# Mutations in a nanobody against an AAA+ ATPase domain-containing protein

The nanobody covered a largely helical surface of its target, an AAA+ ATPase domain-containing protein. Hydrophobic and charged side chains lay together there, beside a loop bearing tyrosine, aspartate and histidine. All structures and binding outcomes here were computed, and none was measured.

Target sequence: MRSDKIVSMPGATQAPQQTTGVCEDHGQFSQKLTVIFGKEFRTTCPECQRIHAEEEKTRSQAHEAALAQLHMAQKLGAALIPKRFAGKTFAGYIADTAEQQKALKTCIRYAAEFKQIAAAGRCLLLLGKPGTGKTHLSVAVANEIMAKSSDTAVYRTIGSVLQAIRATYDHTSDQSESQILSSLISPSLLILDEIGVSKEKPSDFELTTLFAIINGRYEELRPTVIVSNLDAKALASAIGERCADRLREGGVIVIPFEWESQRGKEGF

Starting nanobody: EVQLVESGGGQVETGGSLRLSCQASGSIFSIGMMAWFRQRPGKEREFVATIWTSSGFTTYGSSVKGRFTISRDNAKSTVYLQMNSLKPEDTAVYYCYAVSYFEDSWGQGTQVTVSS

In silico complex, binder last:
């Protein structure tokens, strides 16, 4: 019986040989020569290899930084944050009192722990007097989350949402209801601002729309930030019992904003 | 300017079925989201079911989910509510609701009575 072993062929692999190479820039170096199927393979200058590896690392790091900037710009373009608030950060929030500092600390922690927050679907309510920095902090949360991860955020006022949906009922509209609703349910974070700003009772359209959004996000474990001039008791009436129940089941965090307006403190 | 006309109400025994209809008219714009609400004796008006336009998305009140089905015929501008496994607690005036480009509209209501 003959063995079907690998047949050695002329010019097959030879043992590596030590030789001396010469680099124009770095001089002599220890070189290995390997011959495989009659082709010579020579190691190159170690100093040139080190320089090229460092250049590749620098180029790769620059490319990654450029992609991250592009992705952040795309997220910011889709976030619909008003120009007045677009640059709001935690560092820019003036917290002179213990209550203001507590509100700031809670928002910083919410953003820092967003992975655990999102796993629980935990919503955040910023409730209280106008001009107390609620929108500033809500946007600061969104900006922090978007900067630290692949997460997305969207900001809308409830009035603008209702208006956008009504606009789809024009035959000339190139958007649909489902596109508007999907854009509010799919982001990692949604900020709904100006809840309860009208002195009139919320319409059934508003209540039904709020439930579609809040329940859709609840089912997908996607937190909602609610910003309102109402307190927690009045908010439950303004969003409806079904929405309030969904928020409580998710383990909602409530921050009261009960200090004096900060408008005009910095001068205009 | 949008008018909503409900029909299909009446009396039925417990466990029975009824189908409500609501036809919208009088608008040159599309009729958007449509819904059913009801007012039970001594209670405030409450949500029953919603149907959004071409998305087909529907939502239901917790007390009717699994028993009631909302549907629509866009060609007739009509919304339907199929009510199955009816209970005495379903006794109410049922109101049609519709959203258009400019305004919301309510029907006049239709009585549903479920006897024991």
């Amino acid at each position: 019986m003959r063995s079907d072993k690998i047949v050695s062929m002329p010019g097959a692999t030879q043992a590596p040989q030590q030789t001396t190479g010469v680099c124009e820039d770095h001089g002599q170096f220890s070189q290995k020569l390997t011959v495989i199927f009659g082709k010579e393979f020579r190691t190159t200058c170690p100093e040139c290899q080190r320089i090229h590896a460092e250049e590749e690392k620098t180029r790769s790091q620059a490319h990654e930084a450029a992609l991250a900037q592009l992705h952040m710009a795309q997220k910011l373009g889709a976030a619909l944050i008003p120009k007045r608030f677009a640059g709001k950060t935690f560092a820019g929030y003036i917290a002179d009192t213990a209550e203001q500092q507590k509100a700031l600390k809670t928002c910083i922690r919410y953003a820092a722990e967003f992975k655990q927050i999102a796993a629980a679907g935990r919503c955040l309510l910023l409730l209280g007097k106008p001009g107390t920095g609620k929108t500033h902090l809500s946007v600061a949360v969104a900006n922090e989350i978007m900067a630290k991860s692949s997460d997305t955020a969207v900001y809308r006022t409830i009035g603008s949402v209702l208006q956008a949906i009504r606009a789809t009922y024009d035959h000339t509209s190139d958007q649909s209801e489902s596109q508007i609703l999907s854009s509010l349910i799919s982001p990692s974070l949604l900020i709904l601002d100006e809840i309860g700003v009208s002195k009139e009772k919320p319409s059934d359209f508003e209540l039904t729309t709020l439930f579609a959004i809040i329940n859709g996000r609840y089912e997908e474990l996607r937190p909602t930030v609610i910003v309102s001039n109402l307190d927690a008791k009045a908010l439950a009436s303004a969003i409806g019992e079904r929405c309030a129940d969904r928020l409580r089941e998710g383990g909602v965090i409530v921050i009261p904003f009960e200090w004096e307006s900060q408008r005009g403190k910095e001068g205009f | 300017e949008v008018q909503l006309v409900e029909s299909g109400g009446g009396q039925v025994e417990t466990g029975g079925s009824l189908r409500l209809s609501c036809q919208a008219s009088g608008s040159i714009f599309s009729i958007g989201m449509m819904a059913w609400f009801r007012q039970r004796p001594g209670k405030e008006r409450e949500f029953v079911a919603t149907i959004w336009t071409s998305s087909g998305f529907t939502t239901y009140g917790s007390s009717v989910k699994g028993r009631f089905t909302i549907s629509r015929d866009n060609a007739k501008s009509t919304v339907y509510l199929q009510m199955n496994s009816l209970k005495p607690e379903d006794t109410a005036v049922y109101y049609c609701y519709a959203v258009s480009y400019f305004e919301d509209s309510w029907g006049q209501g239709t009585q549903v009575t479920v006897s024991s």

Residues were numbered sequentially along each chain, without an antibody numbering scheme. Each candidate was built on and compared with the current lead, initially the starting nanobody.

## Aspartate in place of Phe29

The nanobody's Phe29, in CDR1, rested against target Asp170. With aspartate there, predicted binding was far weaker, and the mutation was dropped. No reliable pose emerged, plausibly because an aromatic contact had given way to repulsion between acids.

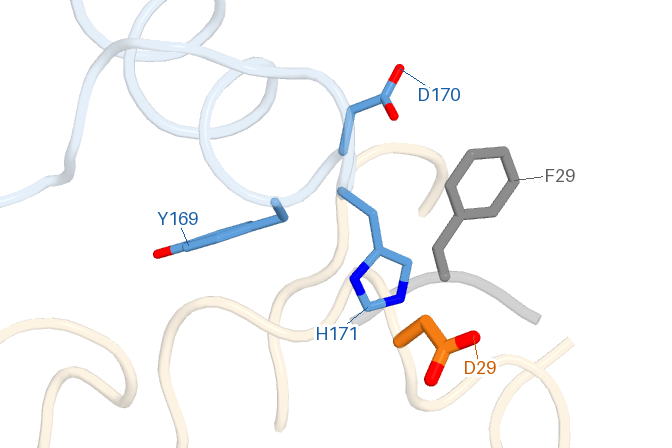
Aspartate (orange) in place of Phe29 (gray), overlaid on the earlier pose, with target Tyr169, Asp170 and His171 (blue). These views use one predicted model apiece and draw its polar contacts as dashes; a bond that most other predictions lack is treated as absent in the text.

## Threonine in place of Gly32

Gly32 of CDR1 only grazed target Tyr169 and Glu177. The threonine candidate scored far below the lead and was set aside. Its placement was uncertain, suggesting that the site lacked room for a branched side chain or needed glycine's backbone freedom.

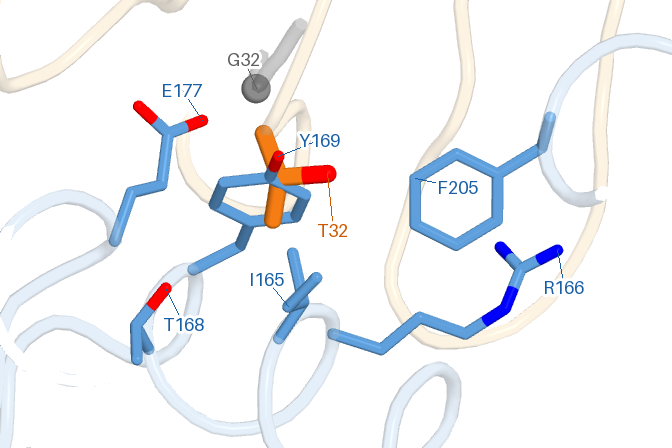
Threonine in place of Gly32, overlaid on the earlier pose, near target Tyr169 and Glu177.

## Valine in place of Gly32

Valine offered a nonpolar side chain at the same spot beside target Tyr169 and Glu177. Predicted binding was greatly reduced, so glycine stayed. Again no dependable pose was found, pointing to shape more than polarity as the difficulty.

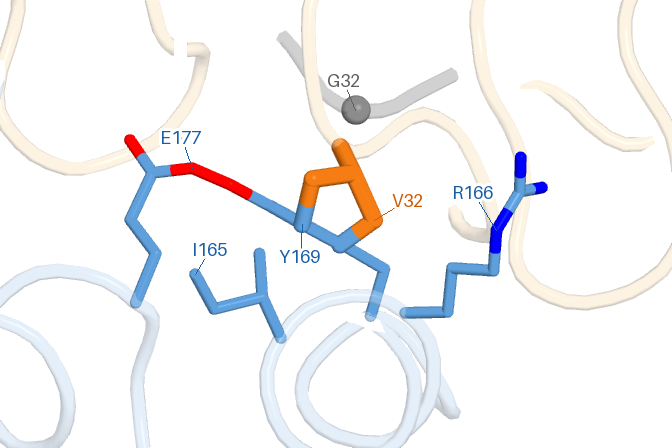
Valine in place of Gly32, near target Tyr169 and Glu177.

## Lysine in place of Tyr101

In CDR3, Tyr101 lay against target Ala167 and Asp170. Lysine came out far ahead in the prediction, and this candidate became the current lead. Lys101 gave up Ala167 but kept touching Asp170 and formed a salt bridge with it, the likely source of the gain.

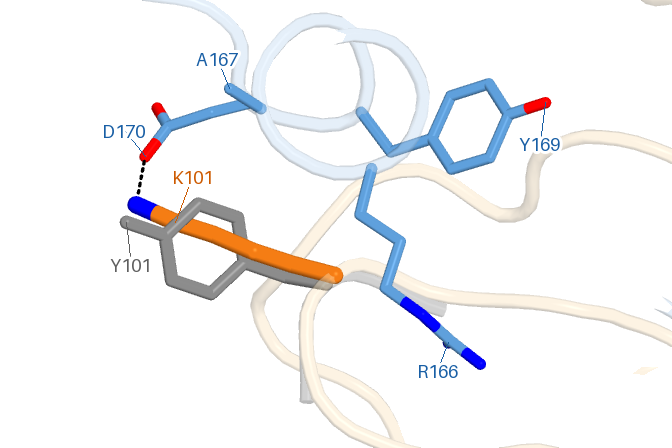
Lysine in place of Tyr101, with target Ala167 and Asp170.

## Phenylalanine, isoleucine, glycine and tyrosine in place of Trp52, Thr53, Ser54 and Lys101

In CDR2, Trp52 touched target Glu177, Leu181, Phe205, Thr208, Thr209 and Ala212. Thr53 and Ser54 hydrogen-bonded to target Glu177, Ser54 also to Ser178, and Lys101 paired with Asp170. With all four replaced, predicted binding was weaker, and the lead stood.

Phe52 covered less surface, Ile53 scarcely reached Glu177, and Gly54 kept only a backbone hydrogen bond to it. The salt bridge disappeared, as did CDR1's backbone bonds to target Tyr169. Undoing the lysine probably contributed, though blame could not be apportioned.

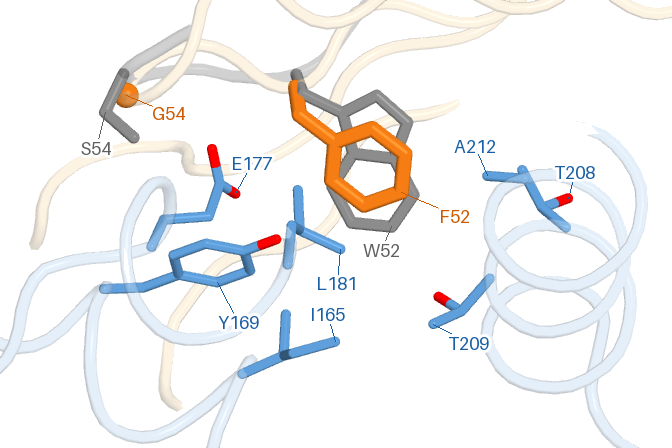
Phenylalanine and glycine in place of Trp52 and Ser54, with target Glu177, Leu181 and Ala212.

## Phenylalanine in place of Trp52

This candidate changed only the tryptophan that reached from target Glu177 and Leu181 across to Phe205. Predicted binding was essentially unchanged, and the lead kept Trp52. The smaller ring held Glu177, Leu181 and Ala212 but left Phe205, Thr208 and Thr209. New contacts, including nanobody Phe47 against target Phe211, may have offset these losses and some missing hydrogen bonds.

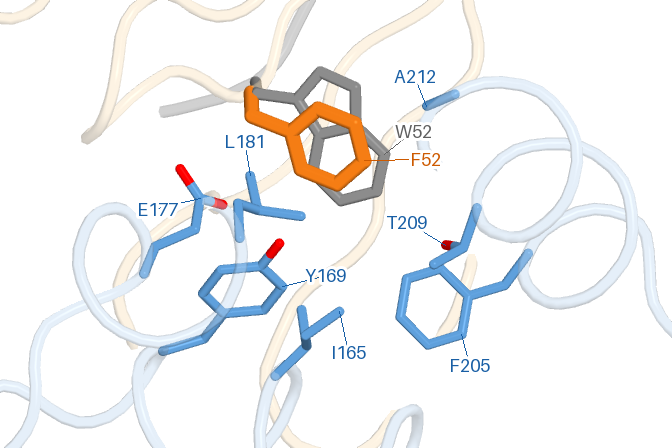
Phenylalanine in place of Trp52, with target Glu177, Leu181, Phe205 and Ala212.

## Tyrosine in place of Thr53

The nanobody's Thr53 hydrogen-bonded to target Glu177 through both backbone and side chain. Tyrosine made the candidate much less likely to bind, by the model, and was rejected. Tyr53 hardly met Glu177, while CDR1's Phe29 and Ser30 lost contacts with target Asp170 and Tyr169, respectively. The large ring may have disturbed both binding loops.

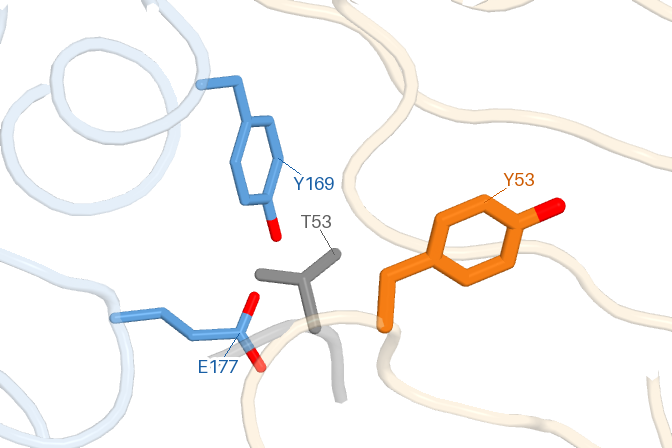
Tyrosine in place of Thr53, with target Tyr169 and Glu177.

## Isoleucine in place of Thr53

Isoleucine preserved threonine's branching but removed the hydroxyl that bonded to target Glu177. It scored far below the lead, which retained Thr53. The bonds to Glu177 vanished, along with hydrogen bonds from nanobody Ser30, Met33 and Ser54. Both replacements suggested that this position suited a small polar residue.

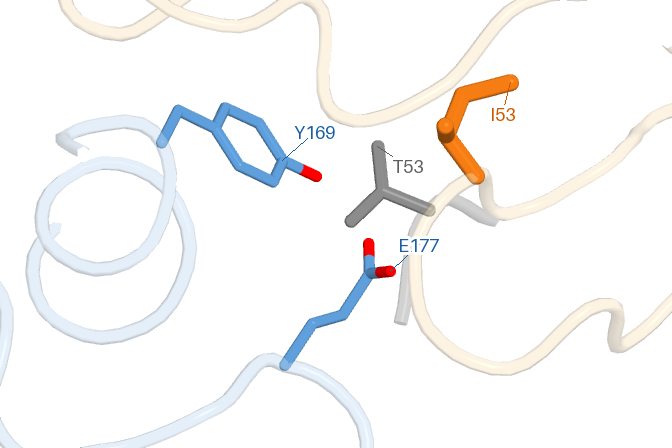
Isoleucine in place of Thr53, with target Tyr169 and Glu177.

## Aspartate in place of Ser54

Ser54 of CDR2 made hydrogen bonds to target Glu177 and Ser178. Predicted binding was improved with aspartate, making this the current lead. Asp54 kept a bond to the Ser178 backbone but brought a like charge close to Glu177, so the contacts did not explain the gain.

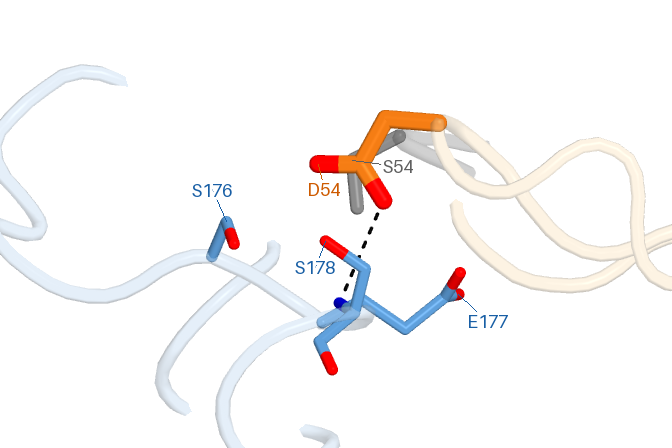
Aspartate in place of Ser54, with target Ser176, Glu177 and Ser178.

## Valine in place of Ser30

CDR1's Ser30 lay against target Tyr169, bonded to it backbone to backbone, and hydrogen-bonded to His171. Valine scored about level with the lead and was not adopted. It preserved the Tyr169 contacts and replaced the His171 bond with packing against Asp170 and His171, apparently an even trade.

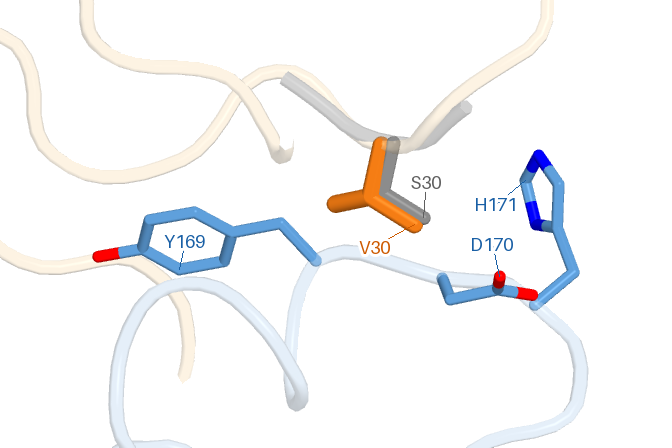
Valine in place of Ser30, with target Tyr169, Asp170 and His171.

## Glutamine, methionine and two glutamates in place of Asp54, Ser55, Ser100 and Lys101

Asp54 bonded to the backbone of target Ser178, which Ser55 only brushed. In CDR3, the Ser100 backbone bonded to target Arg166, and Lys101 paired with Asp170. The combined mutations came out far behind in the prediction and were discarded. No trustworthy pose was obtained. Charge reversal beside Asp170 was a plausible cause, but it was not tested alone.

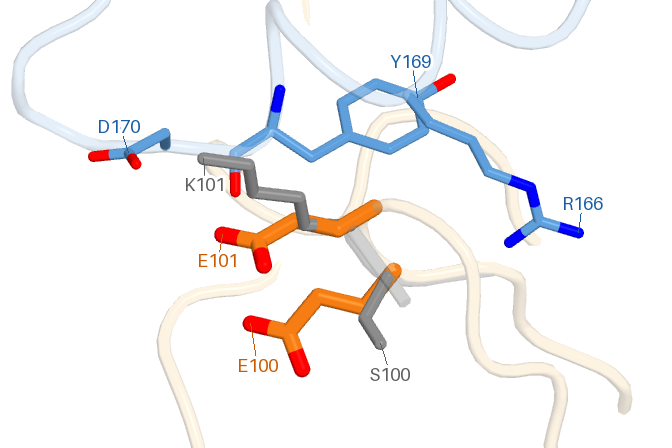
Glutamates in place of Ser100 and Lys101, overlaid on the earlier pose, with target Arg166, Tyr169 and Asp170.

## Tryptophan in place of Tyr97

Tyr97 of CDR3 sat against target Asp204 and Phe205 and hydrogen-bonded to the Phe205 backbone. Tryptophan reduced predicted binding, so tyrosine remained. Trp97 still touched both residues but lacked the hydrogen bond, and nanobody Trp52 lost Phe205 while gaining target Ile165. Extra ring area apparently could not replace the hydroxyl.

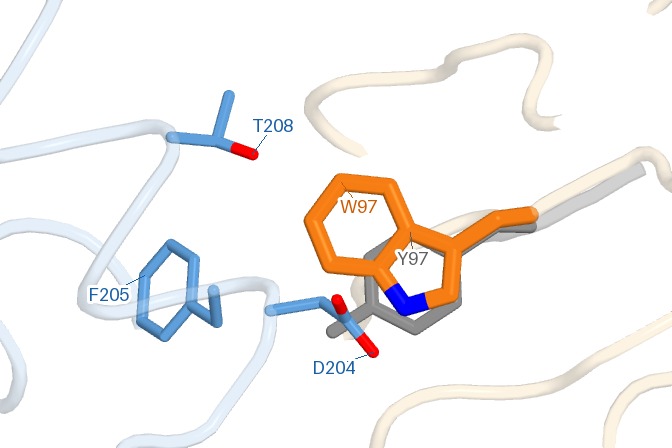
Tryptophan in place of Tyr97, with target Asp204, Phe205 and Thr208.

## Valine, phenylalanine, glycine and isoleucine in place of Ser30, Trp52, Asp54 and Phe57

Ser30 engaged target Tyr169 and His171, Trp52 spanned the patch around Leu181, and Asp54 sat near Glu177. Phe57 of CDR2 had no lasting target contact. Predicted binding was stronger with the four mutations, and all passed into the current lead.

Val30 and Phe52 packed as they had when tried singly. Gly54 removed the like charge and bonded to Glu177 through its backbone, while Ile57 reached Leu181. Nanobody Ser55 gained bonds to Glu177 as Thr53 lost its side-chain bond there and met Tyr169. Since Val30 and Phe52 had each been neutral earlier, positions 54 and 57 or the combination probably mattered, but neither position's share was isolated.

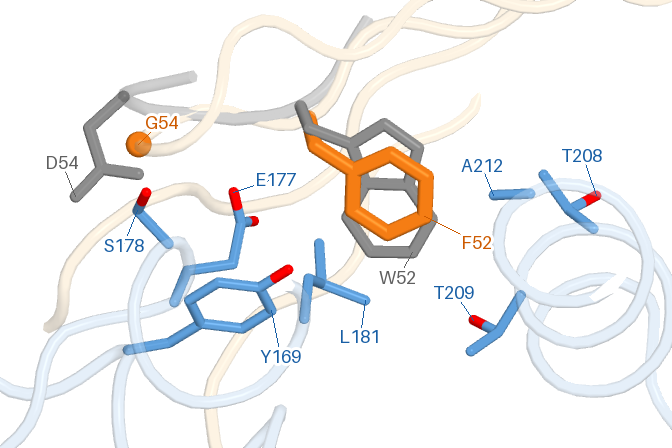
Phenylalanine and glycine in place of Trp52 and Asp54, with target Glu177, Ser178 and Leu181.

## Leucine in place of Ile28

Ile28 of CDR1 made only glancing contact with target His171. Leucine left predicted binding about the same and was not kept. It touched His171 just as lightly, consistent with a peripheral position.

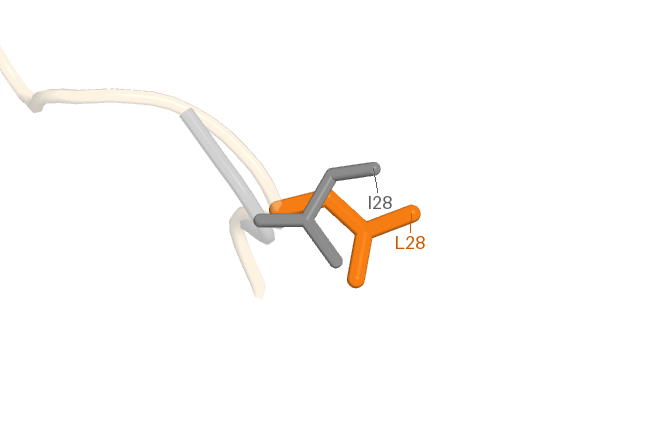
Leucine in place of Ile28, with no target residue close enough to be drawn.

## Glutamate, valine, asparagine and tyrosine in place of Val30, Met33, Thr50 and Phe102

Val30 lay along target Tyr169, Asp170 and His171. Met33 bonded through its backbone to Tyr169 and touched Phe205 and Thr208. CDR2's Thr50 also met Thr208, and CDR3's Phe102 skimmed Arg166. This candidate was far less likely to bind, by the model, and the lead was retained.

Glu30 lost Asp170 and His171, perhaps through repulsion from the aspartate. Val33 touched Tyr169 and Phe205 but lost the backbone bond and Thr208, which Asn50 now hardly reached. Tyr102 remained marginal, and Thr53 lost Tyr169 and Glu177. No single mutation could be blamed.

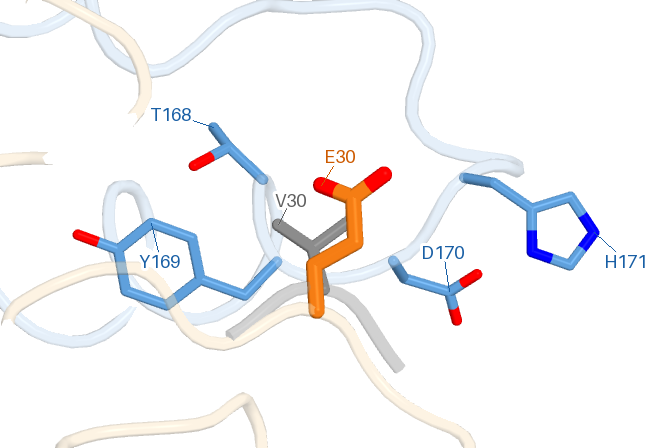
Glutamate in place of Val30, with target Tyr169, Asp170 and His171.

## The resulting nanobody

The best design carried Val30, Phe52, Gly54, Ile57 and Lys101. It scored far above the starting nanobody, with a confidently predicted interface.

Final sequence: EVQLVESGGGQVETGGSLRLSCQASGSIFVIGMMAWFRQRPGKEREFVATIFTGSGITTYGSSVKGRFTISRDNAKSTVYLQMNSLKPEDTAVYYCYAVSKFEDSWGQGTQVTVSS

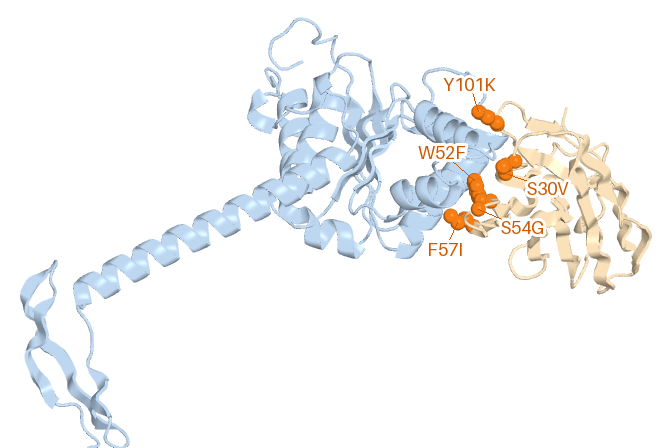
The final complex, with the target pale blue, the nanobody pale orange and the side chains that differ from the start as orange spheres.

## What the target wanted from a binder

The predictions most clearly favored a positive side chain at binder position 101, paired with target Asp170. They also favored keeping Phe29 against that aspartate, glycine at 32, a small polar threonine at 53 near Glu177, and Tyr97 bonded to the backbone of target Phe205.

Around target Leu181, either tryptophan or phenylalanine served at binder position 52, and the best design added a hydrophobic contact from Ile57. Serine or valine at 30 preserved the backbone bond to target Tyr169. Met33 and Thr50 covered target Thr208, while binder Asp104 and Arg45 paired with target Arg166 and Asp204, respectively, although none of these was varied alone.

The predictions disfavored branched residues at 32, larger side chains at 53 and tryptophan at 97. Every candidate that put an acid near target Asp170 also fell far behind, although only aspartate at 29 was tested singly.